The target is a bacterial DUF1579 domain-containing protein, possibly a single domain of a longer chain. The site is a stretch of β-strands bordered by loops, and the binder is a helical miniprotein of 88 residues. Nothing here rests on binding measurements: every structure and effect is a prediction.

Target sequence: MDTPKPSAGHLLLEKLSGSWEGEETMHPSQWDPKGGVAVGRNKHRVSLGGFALLSDYEQERDGTITFTGHGVYTYDPNEDHYTLHWFDCMGSPPEVFVGGFEGDVLTLAHDGPGMHARMTYDLSTPGIMKGMMEMSPDGAEWKVLFEAVYKRT

Starting binder: MKRKRFEEFLEMLRRMRREARENGADTLGASSLFYFYQAFQDGGIFDDDGITEEDVDEFLDDEDFSEFFSPEQRERMKRHFKRLFEEN

Backbone model:
Amino acid sequence: MDTPKPSAGHLLLEKLSGSWEGEETMHPSQWDPKGGVAVGRNKHRVSLGGFALLSDYEQERDGTITFTGHGVYTYDPNEDHYTLHWFDCMGSPPEVFVGGFEGDVLTLAHDGPGMHARMTYDLSTPGIMKGMMEMSPDGAEWKVLFEAVYKRT
Amino acid sequence: MKRKRFEEFLEMLRRMRREARENGADTLGASSLFYFYQAFQDGGIFDDDGITEEDVDEFLDDEDFSEFFSPEQRERMKRHFKRLFEEN
């Protein structure tokens, strides 16, 4: 019996691999009246024989770690979609985001009652990962809440 | 008006919680909680006079939110938010 091998879709996750660091910007909103800035760090590594990408995230403000998270990216070749299971330092139940690549841009969405969240990672420029998180109460009108520019370190 | 930004922020969160309950779900999941914490960490809601650590504690222990947060989650939120008062 042959050992399972990663599909082309699994290999595409390698675009996210490596260590990334950069500035994160919170846009002003009713949630955050001035917005803010922080430094974000993402450590992404391929694991589980190529079937998953593991993410360790930390956010820093003025020398203090203010938030941490962990994510597991996977790919389902039968459904042809990507999934992110996300865990945080507040002990929240994991949130699940689902989506895919369009070119070098990965979009992952979570649809909860009364709240839709969407994360975008643009890897079209070598060595740079541009992140964006959007929110929508109805799934149609989206507001950008968070933007980041990470560089591979 | 004293504490206007802080109280507007709290009212917005209470509205979101009420809407979630009316739809049979908890919209204060990880994504919503992330943005809630970013607002506190960014600190704009503290520009008004008179905001104290006790105000944050009273909010986090409010009955409107206790059904959506475990005691452990509330303690982590308190620790994260109290750092803002030590730095500001």

At the outset, the binder's helix 2 lies across the strands, meeting the target's hydrophobic F67, L145 and F146 and its polar Q59, R61 and E95. Helix 1 rests against the target's W31, and helix 4 reaches its M90. All mutations are in the binder, and each candidate is compared with the current lead, initially the starting design.

What does D42S, in helix 2, do to the starting design?

It is predicted to be damaging. D42 forms a salt bridge with the target's R61, although it also sits near the like-charged D32. With serine, the binder has no reliable pose, suggesting that the bridge is worth more than relief from that repulsion.

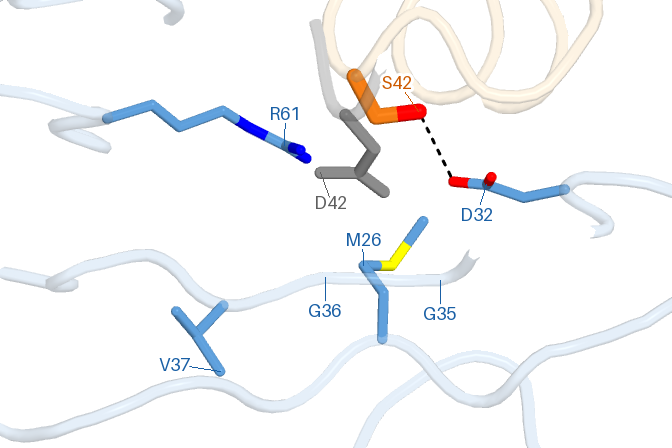
D42S beside target residues M26, D32 and R61, with the old side chain gray, the new one orange and the target blue. These views use one predicted model apiece and draw its polar contacts as dashes; the description keeps to bonds found in a majority of the models.

How does E87K, a charge reversal in helix 4, fare?

It is predicted to be tolerated, with no real change. E87 only grazes the target's T64, and lysine finds no lasting partner, so charge probably matters little here. The starting design remains the current lead.

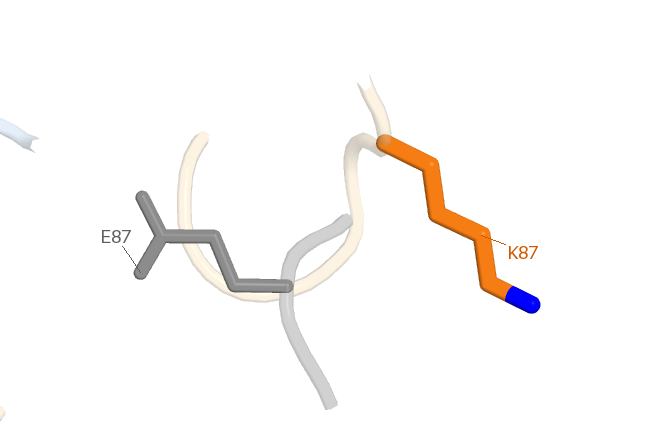
E87K, with the old binder laid onto the new pose and no target residue close enough to draw.

What happens when M12L in helix 1 joins Y35V and A39H in helix 2?

This candidate is expected to be a weaker binder. Originally, M12 touches the target's Q30 and W31, Y35 its W31 and L145, and A39 its D32. The candidate has no dependable pose. Valine may leave a gap and histidine may crowd the loop, but neither can be singled out.

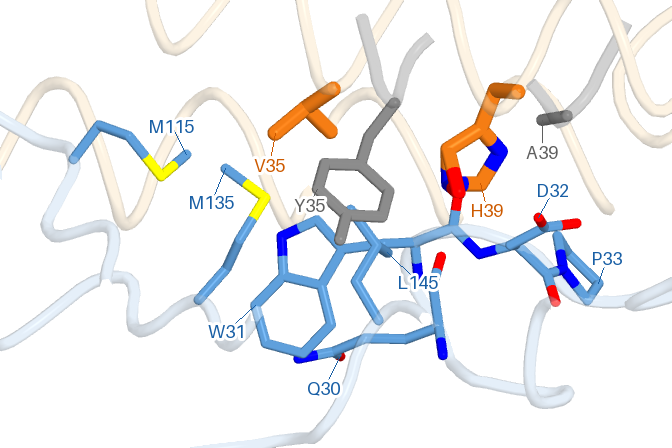
Y35V and A39H near target residues W31, D32 and L145.

What about R76F, in helix 4?

The prediction is that it is tolerated, leaving the current lead in place. R76 hydrogen-bonds to the backbone of the target's C89 and leans on M90; phenylalanine keeps only the M90 contact. The pose shifts, and the binder's E8 and Y35 gain hydrogen bonds to the target's Q30 and W31, while M12 and A39 each lose a contact. These changes may roughly cancel.

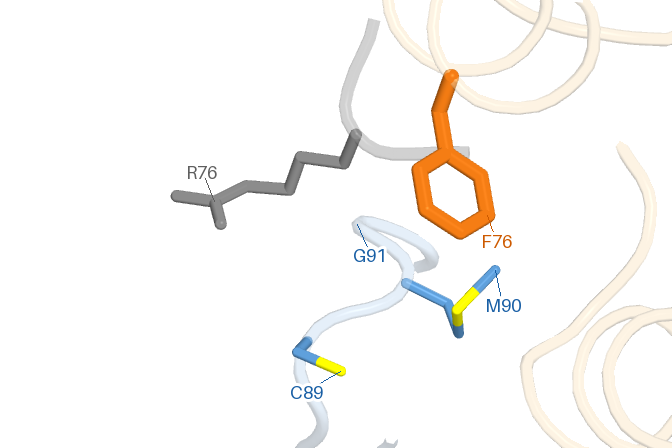
R76F beside target residues C89, M90 and G91.

How does D42R compare with the current lead?

A weaker binder is expected, and no convincing pose emerges. Arginine could in principle pair with the target's D32, but it replaces the salt bridge to R61 with a like charge. As with serine, losing that bridge is a plausible cause.

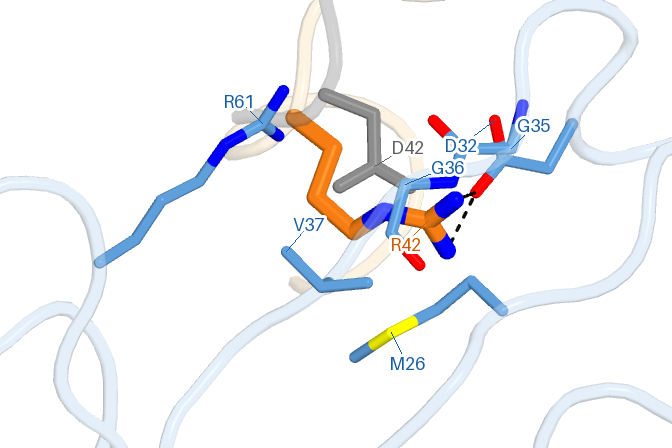
D42R near target residues D32, G35 and R61.

What follows from combining M12L, Q41I in helix 2, and E87K?

The combination is predicted to be advantageous and becomes the current lead. L12 keeps methionine's contacts with the target's Q30 and W31. I41 gives up glutamine's hydrogen bonds to the target's R61 and T66 but still nestles against both, and the binder's Y37 now lies against T66 too. K87 has no steady partner. Isoleucine may suit the nonpolar parts of R61 and T66, though the gain belongs to the set as a whole.

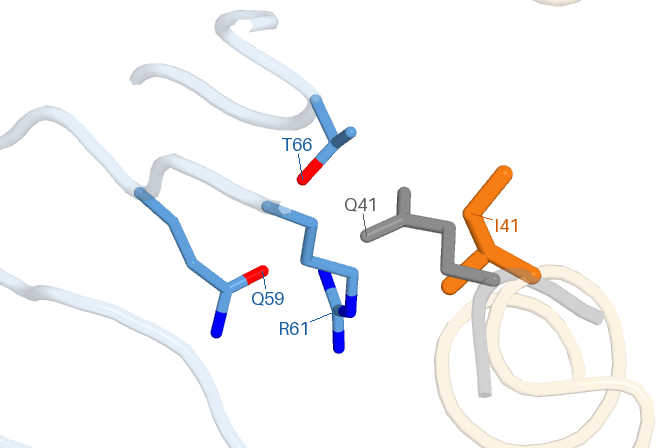
Q41I beside target residues Q59, R61 and T66.

What is the effect of G43S, in the loop after helix 2?

It is predicted to be damaging. G43 merely brushes the target's K34, yet the serine candidate has no reliable pose. Contacts do not explain this; the loop may need a backbone shape that glycine adopts more easily.

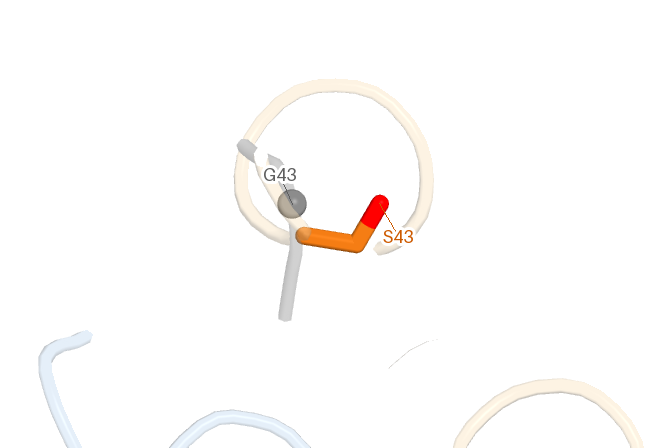
G43S, with no target residue near enough to draw.

Where does D42F leave the binder?

It is expected to bind more weakly. The ring touches the target's M26, G36, V37 and R61, but the salt bridge disappears, as does the hydrogen bond from the binder's Q38 to R61. Small, positive and aromatic replacements all fall short, which points to a preference for negative charge here.

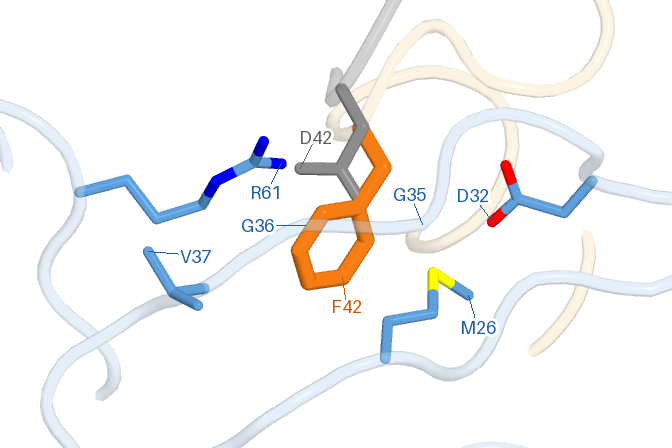
D42F among target residues M26, G36, V37 and R61.

How do L28I, in the loop before helix 2, and A30S and F34Y, within that helix, fare together?

They are predicted to be severely damaging, and leave no trustworthy pose. In the current lead, L28 skims the target's P113 and G114, A30 sits against its E95 with a backbone hydrogen bond, and F34 meets its F67. The added hydroxyls may be costly to bury, but the three effects cannot be separated.

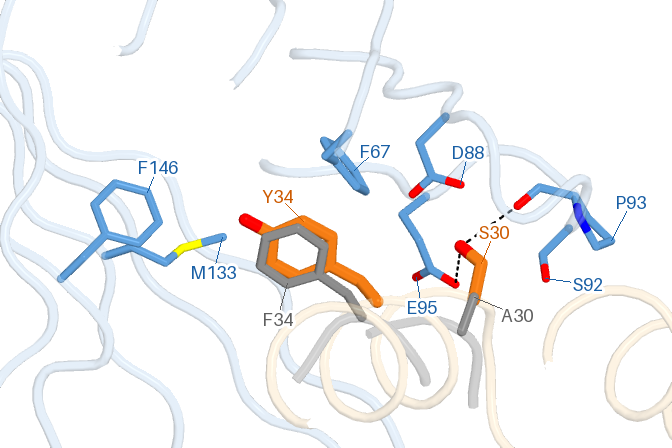
A30S and F34Y near target residues F67, E95 and F146.

What does Y37F, in helix 2, change?

The result is expected to be a far weaker binder. Y37 lies against the target's T66, F67 and M90 and hydrogen-bonds to the T66 backbone. Phenylalanine lacks only the hydroxyl, yet no dependable pose remains, suggesting that this bond helps position the ring.

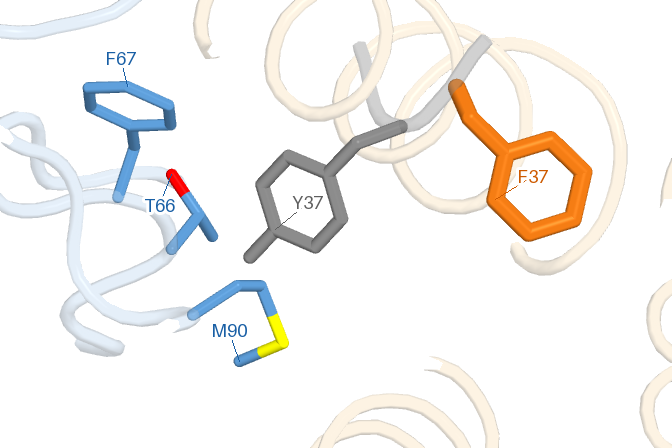
Y37F beside target residues T66, F67 and M90.

How does R76F fare on the current lead, which carries M12L, Q41I and E87K?

Here it is predicted to be advantageous and is carried forward. In this background R76 touches the target's M90 and G91 without the hydrogen bond to C89, so there may be less to lose than before. F76 settles against C89 and M90, suitable partners for a nonpolar ring. The binder's Y35 also gains a hydrogen bond to the target's S29, while its H80 loses one to the T66 backbone.

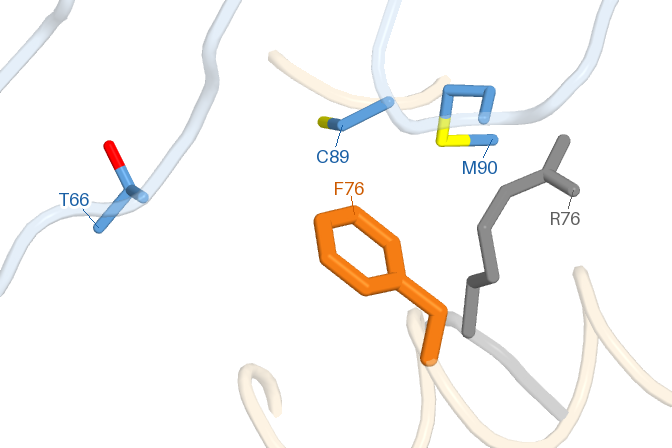
R76F near target residues T66, C89 and M90, with the old binder laid onto the new pose.

And what does G43S do in this background?

A much weaker binder is expected. G43 has no steady target contact, whereas S43 makes a backbone hydrogen bond to the target's K34. However, the binder's I45 loses the target's P33, and its D47 loses a salt bridge to K34. Serine again seems to disturb the loop.

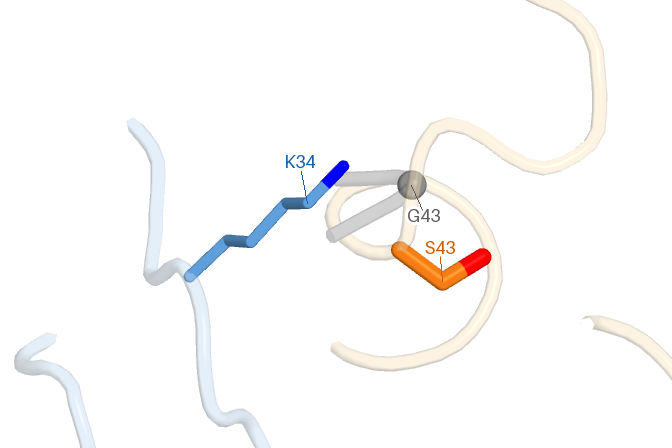
G43S beside target residue K34.

What comes of H80I, in helix 4?

It is predicted to be strongly advantageous, giving a new current lead. Both side chains touch the target's T66, but histidine no longer hydrogen-bonds there, and isoleucine may fit the threonine's methyl group better. The gain could also arise farther away: the binder's A30 forms a backbone-to-backbone hydrogen bond with the target's P93, L33 reaches S92, and M16 moves from W31 to G114.

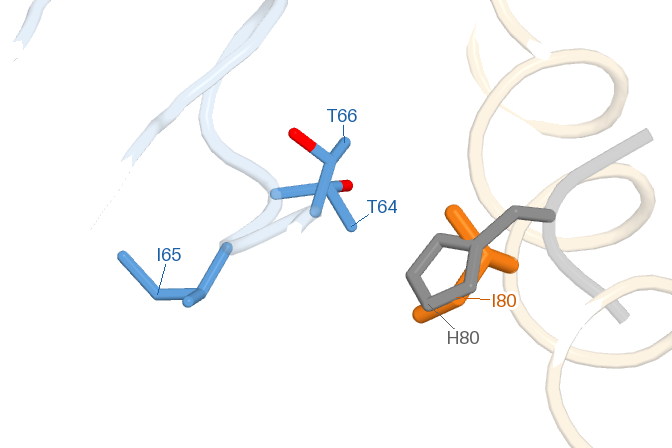
H80I beside target residues T64, I65 and T66.

How does E19N, in helix 1, turn out?

This candidate is expected to be a far weaker binder, with no reliable pose. E19 has only glancing contact with the target's P113 and P137, which does not account for the loss. Asparagine's poorer helix-forming tendency is one possibility.

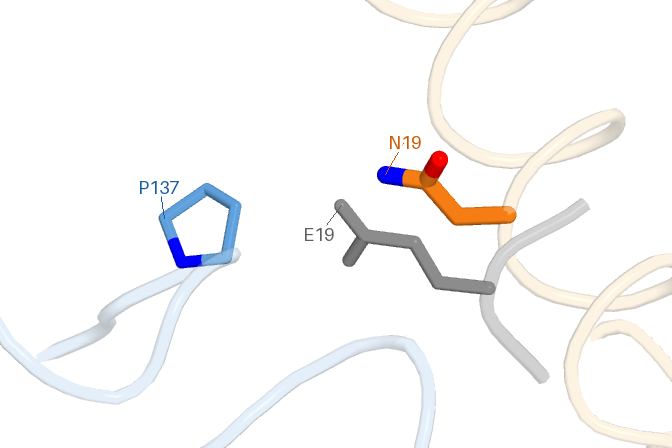
E19N near target residue P137, with the variant laid onto the earlier design's pose.

What happens with Y37Q, A39H and the loop mutation D47K together?

The set is predicted to be highly damaging. Q37 keeps tyrosine's bond to the target's T66 backbone and its M90 contact, but no longer nestles against T66 or F67. H39 bonds to the target's S29 and touches W31, which alanine only grazed. Neither D47 nor K47 has a steady partner. The binder also loses its A30 bond to P93 and its Y35 contact with L145. The missing ring may contribute, but no mutation is isolated.

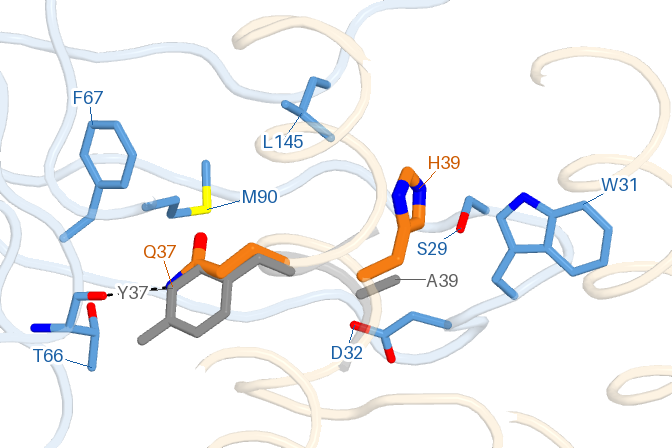
Y37Q and A39H near target residues S29, W31, T66, F67 and M90.

The best design overall carries M12L, Q41I, R76F, H80I and E87K. It has a confidently predicted interface and is expected to be a far stronger binder than the starting design.

Final binder: MKRKRFEEFLELLRRMRREARENGADTLGASSLFYFYQAFIDGGIFDDDGITEEDVDEFLDDEDFSEFFSPEQREFMKRIFKRLFEKN

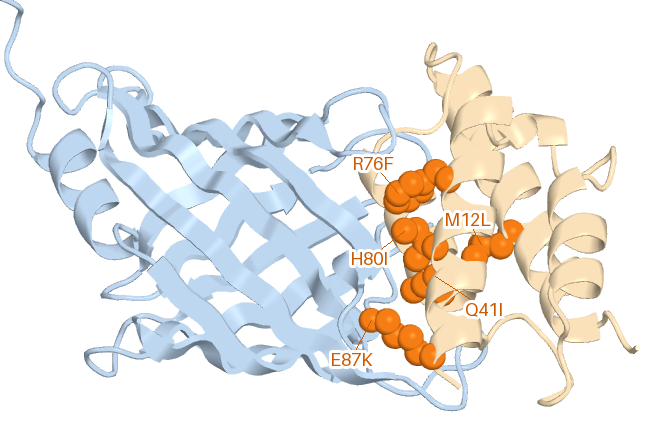
The whole final complex, with the target pale blue, the binder pale orange and the changed side chains as orange spheres.

For this target, the predictions favor a helix 2 that combines aromatic packing with well-placed polar groups. Binder position 37 prefers tyrosine, with its ring against the target's F67 and M90 and its hydroxyl at the T66 backbone. Position 42 prefers aspartate, facing the target's R61. In the final model, the binder's F34 and Y35 cover the hydrophobic patch around the target's L145, Q38 bonds to Q59 and R61, and A30 and S31 bond to E95, although none of these is tested alone.

Around that core, the predictions favor nonpolar side chains: isoleucine at binder position 80 against the target's T66 and, depending on the background, phenylalanine at 76 against its C89 and M90. The binder's L12 and I41 fit this pattern, with support only as part of a set. They argue against removing the charge at 42 or the hydroxyl at 37, and against G43S and E19N, even though those two positions have little contact with the target.